# A nanobody against a bacterial VOC domain protein

A glutamine in a surface loop of the target, a bacterial VOC domain-containing protein, is where all three CDRs of the starting nanobody meet. Around it lie prolines, phenylalanines and acidic helix residues. The structures are models, and every verdict on whether binding gains, loses or holds comes from computation rather than measurement.

Target: MIHAIDHTAISVPDMEEAIDFYTKVLGFEIESESGWPKGAKRVDQLVGLEDSASKVVMLKLGETRIELFQYVSPTPNERDPDFRVCDHGITHFCLRVTGIKDEYARLATAGVQFNGPPVDVGTSICVYGRDPFGNVIELKQPKG

Starting nanobody: EVQLVESGGGLVQAGGSLRLSCVASGIIVRFAKLAWYRQPPGNERDWVATIWARKITYADSVKGRFTVSRDNAKNTLYLQMNSLEPEDTATYYCWDNAANIWGQGTLVTVSS

Numbering is sequential along each chain, with no antibody scheme applied. The glutamine is target Q113. Each round mutates the parent, the best design so far, and is compared with it.

## CDR1 and CDR3 near the glutamine loop

Round 1 is I27F, at a CDR1 residue that only grazes target T109. The mutation is predicted to impair binding and is dropped. The variant has no reliable pose, so its contacts cannot tell us why.

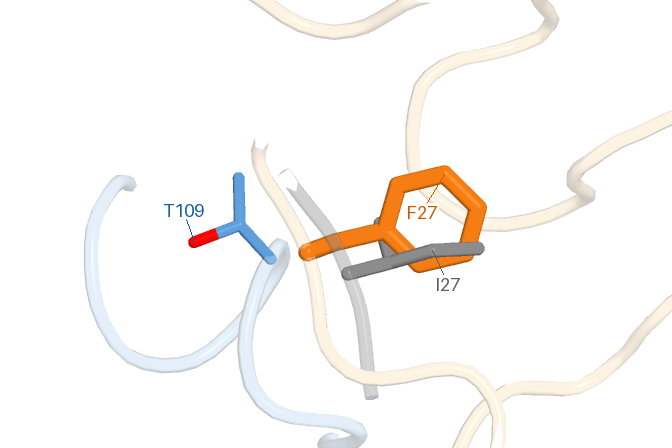
I27F near target T109, with the old side chain in gray, the new one in orange and target residues in blue. Dashes in these pictures mark polar contacts in a single prediction; the discussion ignores those that don't recur across predictions.

Round 2 makes A32F in CDR1, where the alanine brushes target Q113. Predicted affinity decreases sharply, and the parent stays. The complex cannot be modelled with confidence; plausibly a phenyl ring needs more room than this position offers.

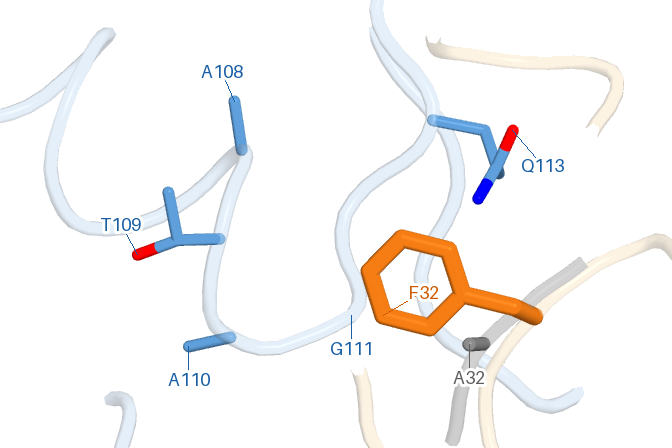
A32F with target residues A108 through G111 and Q113.

Round 3 combines N97K+A98N in CDR3. N97 hydrogen-bonds to target Q113, while A98 lightly touches target A108, V112 and Q113. The pair is predicted to impair binding and is set aside. Its pose is uncertain. Losing the asparagine's hydrogen bond could matter, but the two mutations cannot be separated.

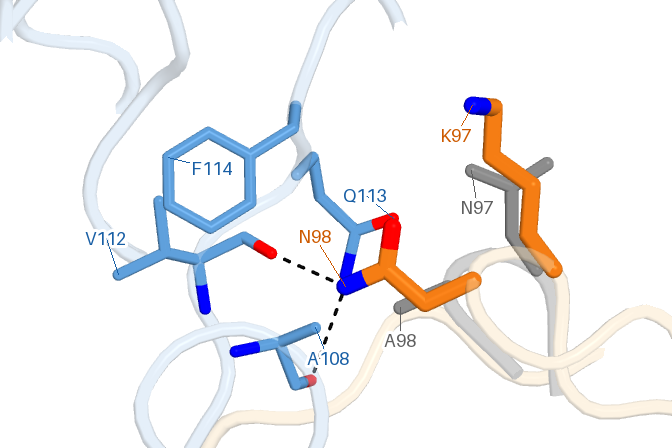
N97K+A98N with target A108, V112, Q113 and F114.

## CDR2 against the proline loop

In round 4, A53P replaces an alanine nestled against target P81 and F133. Predicted affinity falls steeply, so the alanine stays. No dependable pose emerges. Proline restricts the backbone and removes its NH, which may distort the CDR2 turn.

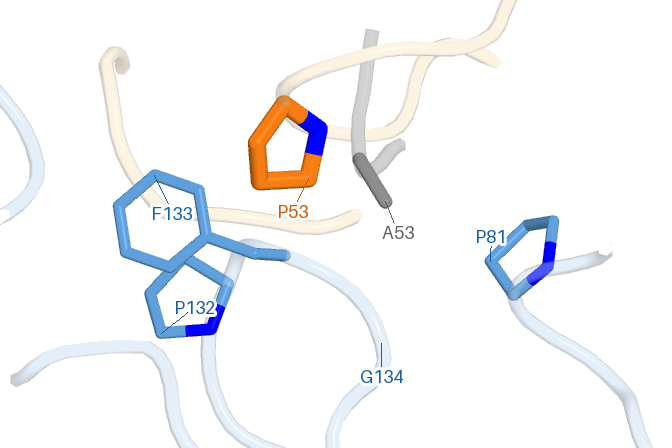
A53P laid onto the parent's pose, with target P81, P132, F133 and G134.

Round 5 tries K55Y, at a lysine that rests on target P81. This is predicted to impair binding, and the parent is retained. Aromatic rings often stack well on proline, but the model is too uncertain to show such a contact or explain the loss.

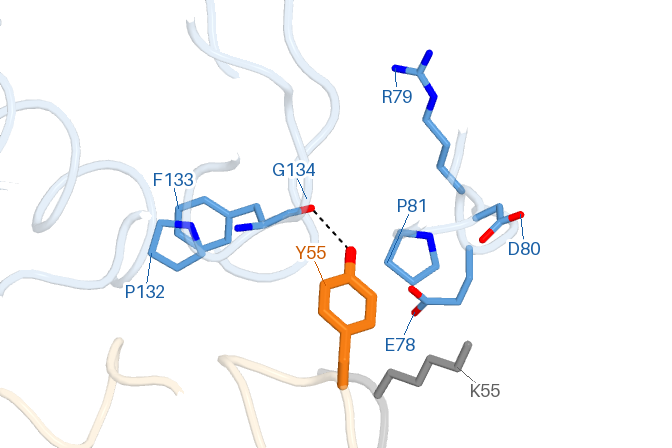
K55Y with target E78 through P81 and P132 through G134.

## The start of CDR1

Round 6 pairs G26R+I28D. G26 grazes target T109, and I28 grazes T109 and A110. Predicted affinity increases greatly, and this variant becomes the parent. R26 still only skims T109, D28 has no consistent target contact, and binder A98 now settles against target A108. These contacts hardly explain so large a gain. Polar residues may better suit this edge of the interface or reshape the loop, but neither mutation can be credited alone.

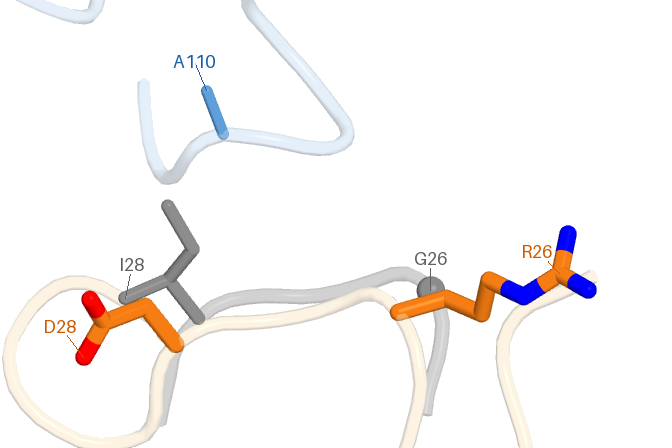
G26R+I28D near target A110.

## CDR1 and CDR2 around the target's P132 loop

Round 7 is W52Y. The CDR2 tryptophan lies against target P81, Q113 and R130. Predicted affinity decreases, and W52 is kept. The tyrosine hydrogen-bonds to the backbone of target G111 and touches Q113 and P132, but gives up P81 and R130. The broader indole probably bridges this surface in a way that a new hydrogen bond cannot replace.

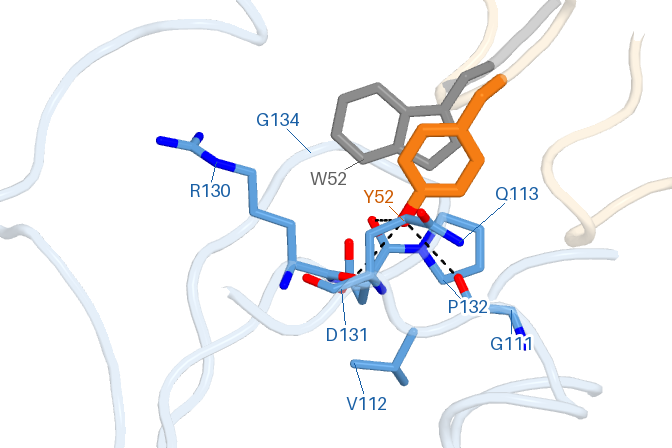
W52Y with target G111 through Q113, R130 through P132, and G134.

Round 8 makes A53L, at an alanine that contacts target P81 in the current parent. The mutation is predicted to impair binding severely and is discarded. Leucine reaches target P81, P132, F133 and G134, while binder K55 loses its hold on P81. The extra bulk may push the loop out of place. Together with the proline result, this suggests that the position suits a small residue with an ordinary backbone.

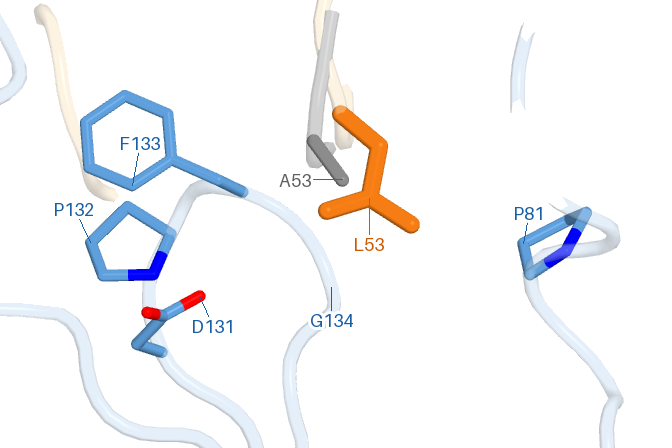
A53L with target P81 and D131 through G134.

In round 9, F31Y adds a hydroxyl to the CDR1 ring that sits against target E17, F21 and P132. Predicted affinity drops sharply, leaving the parent unchanged. The variant cannot be placed confidently. One possibility is that the ring fits too snugly to accept a polar extension.

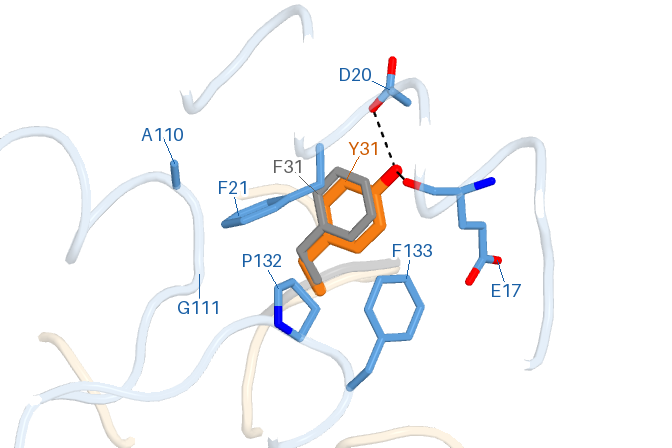
F31Y with target E17, D20, F21, P132 and F133.

Round 10 tests R54H in CDR2. The parent's arginine leans on target P13 and forms a salt bridge with E17. The mutation is predicted to improve binding and is carried forward. Histidine keeps P13, adds target F133 and hydrogen-bonds to E17. Elsewhere, binder F31 gains contact with target D20, and W52 with G134. A compact ring may let the loops seat more closely while still giving the glutamate a partner.

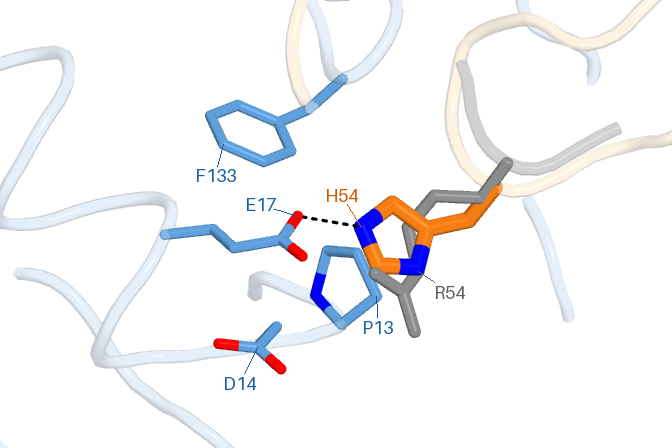
R54H with target P13, D14, E17 and F133.

Round 11 combines F31K+A32G. F31 now touches target E17, D20, F21 and P132, and A32 grazes target G111. A large decrease in affinity is predicted, and neither mutation is kept. There is no trustworthy pose. Lysine removes the aromatic surface and glycine loosens the backbone, so either or both could be responsible.

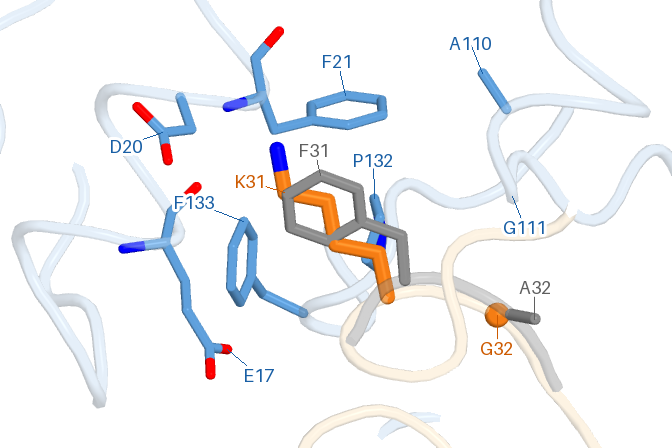
F31K+A32G laid onto the parent's pose, with target E17, D20, F21, G111 and P132.

## CDR3 at the helix end

Round 12 is A99I, at a CDR3 alanine with no lasting target contact. Predicted affinity increases, and the variant takes over as parent. Isoleucine lies against target A108 and T109, although binder H54 loses its contact with F133. The longer nonpolar side chain likely covers methyl groups at the helix end that alanine cannot reach.

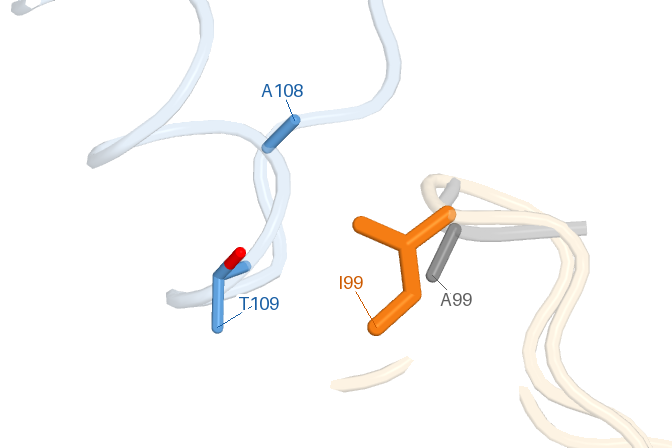
A99I with target A108 and T109.

## CDR1 along the acidic helix

Round 13 joins F31M+N97S. F31 contacts target E17, D20, F21 and P132, and N97, in CDR3, hydrogen-bonds to target Q113. Together they are predicted to impair binding strongly, so the parent stands. Methionine keeps E17, F21 and P132 but loses D20. Serine still bonds to Q113, and binder A98 comes away from target A108. A flexible chain may fill the site less well than a flat ring, though the serine could share the blame.

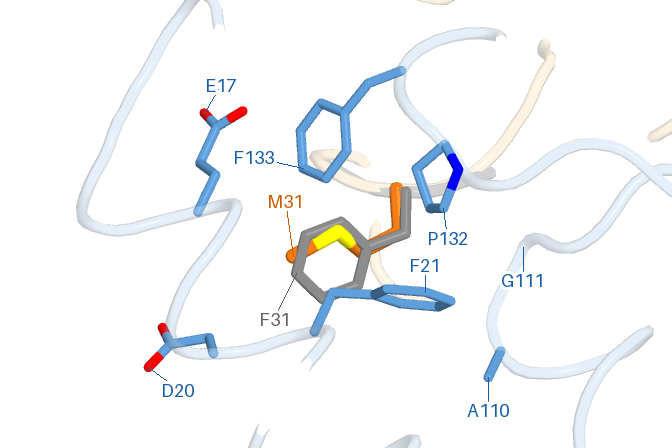
F31M, from F31M+N97S, with target E17, D20, F21, P132 and F133.

Round 14 makes R30A. The arginine lies along target E17 and D20 and forms a salt bridge with D20. Predicted affinity decreases markedly, and R30 stays. Alanine has no stable target contact, and the interface shifts. Binder D28 makes a backbone hydrogen bond with target T109, F31 reaches V25, and W52 bonds to the G111 backbone. Meanwhile binder A53 leaves P81 and F133, and H54 loses its bond to E17. The arginine seems to help hold the whole pose in register.

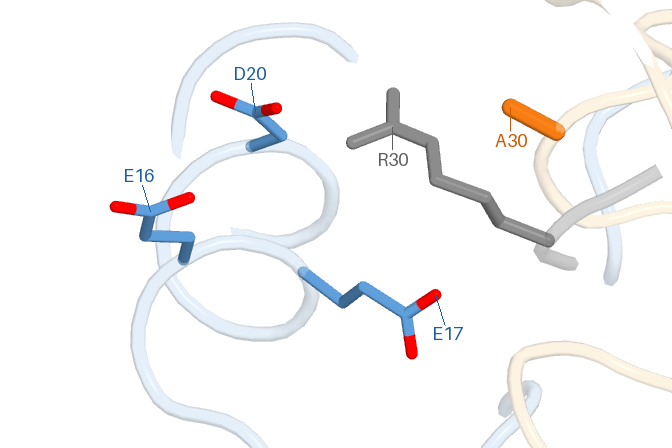
R30A with target E16, E17 and D20.

Round 15 tries R30K at the same arginine, the partner of target E17 and D20. It is predicted to impair binding heavily and is not adopted. Lysine retains the D20 salt bridge and the E17 contact, but no longer lies closely against D20. Charge alone appears insufficient: arginine's flat guanidinium group offers more surface and more hydrogen-bond donors.

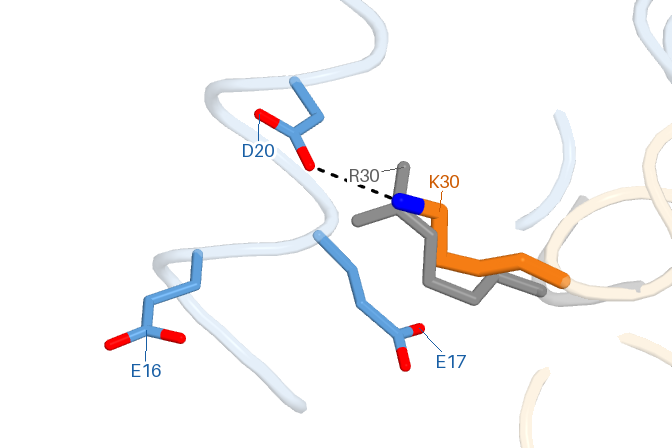
R30K with target E16, E17 and D20.

In round 16, R30S puts a small polar residue in place of the arginine that contacts target E17 and D20. The predicted loss of affinity is large, and the parent is kept. Serine makes no persistent target contact. Binder D28, F31 and W52 gain the same contacts as with alanine, while A53 loses target P81, and the H54 bond to E17 and N97 bond to Q113 disappear. Serine is probably too short to anchor the loop.

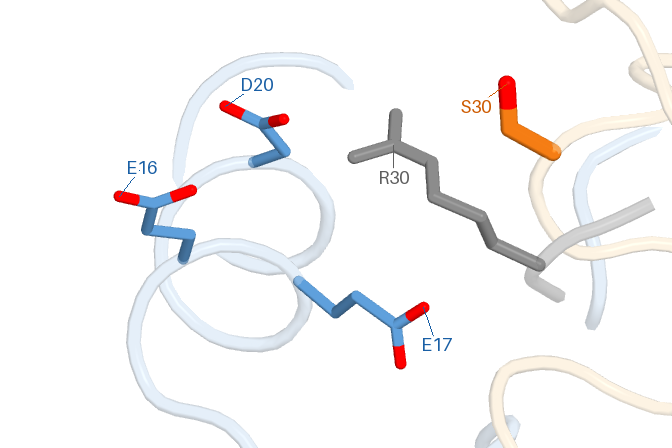
R30S with target E16, E17 and D20.

Round 17 pairs R30K+A98G. R30 engages target E17 and D20, and A98 rests on target A108. Predicted affinity decreases substantially, and both are dropped. Lysine again keeps E17 and the D20 salt bridge. G98 trades the A108 contact for a backbone hydrogen bond to target Q113, and binder A53 loses P81 and F133. R30K alone already carries a large predicted penalty, so the glycine does not rescue it, and its own effect is unclear.

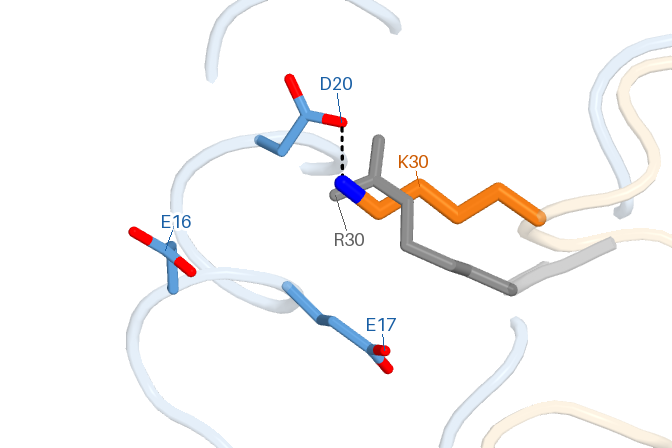
R30K, from R30K+A98G, with target E16, E17 and D20.

Round 18 is F31I, replacing the ring that meets target E17, D20, F21 and P132. The mutation is predicted to impair binding greatly, and the parent remains. No convincing pose is found. Isoleucine is nonpolar but shorter and branched, which suggests that shape matters here as well as hydrophobicity.

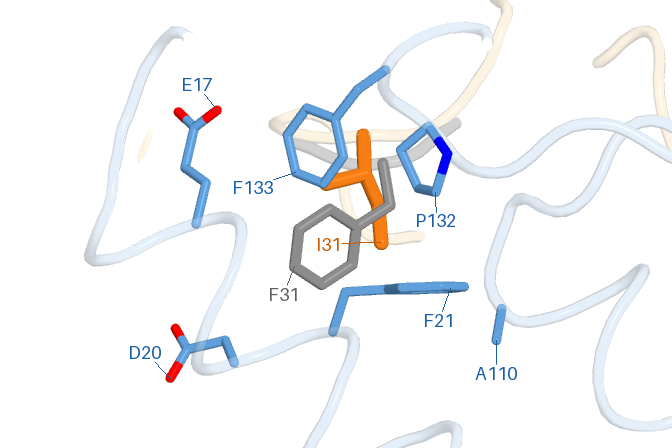
F31I with target E17, D20, F21, P132 and F133.

## What this target wants

The best design comes from round 12 and carries G26R+I28D+R54H+A99I. Its interface is modelled with confidence, and its predicted affinity is far above that of the start.

Final nanobody: EVQLVESGGGLVQAGGSLRLSCVASRIDVRFAKLAWYRQPPGNERDWVATIWAHKITYADSVKGRFTVSRDNAKNTLYLQMNSLEPEDTATYYCWDNAINIWGQGTLVTVSS

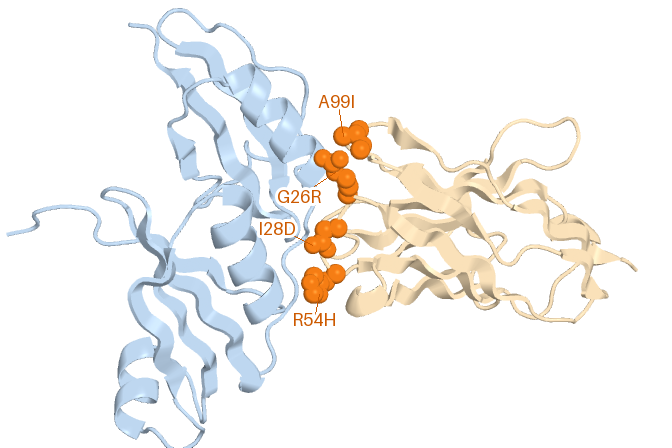
The final complex, with the target in pale blue, the binder in pale orange and side chains that differ from the start as orange spheres.

In CDR1, the predictions favor arginine at binder position 30, paired with target D20, and phenylalanine at 31, against target E17, D20, F21 and P132. Every variant replacing either carries a large predicted loss, even the conservative R30K and F31Y. At the loop's edge, R26 and D28 are favored as a pair, for reasons the contacts leave open.

In CDR2, they favor tryptophan at 52 across target P81, Q113, R130 and G134, alanine at 53, and lysine over tyrosine at 55. Histidine at 54 meets target P13 and E17. Framework R70 also forms a salt bridge with E17 in the final model, though its contribution is untested.

In CDR3, they favor nonpolar cover for target A108 and T109, supplied by binder A98 and I99. N97 hydrogen-bonds to target Q113, but is never mutated alone.

The predictions argue against bulk at binder positions 32 and 53, proline at 53, and trading away the flat groups of R30, F31 and W52. Here, a new contact or a preserved charge is no guarantee of better predicted binding.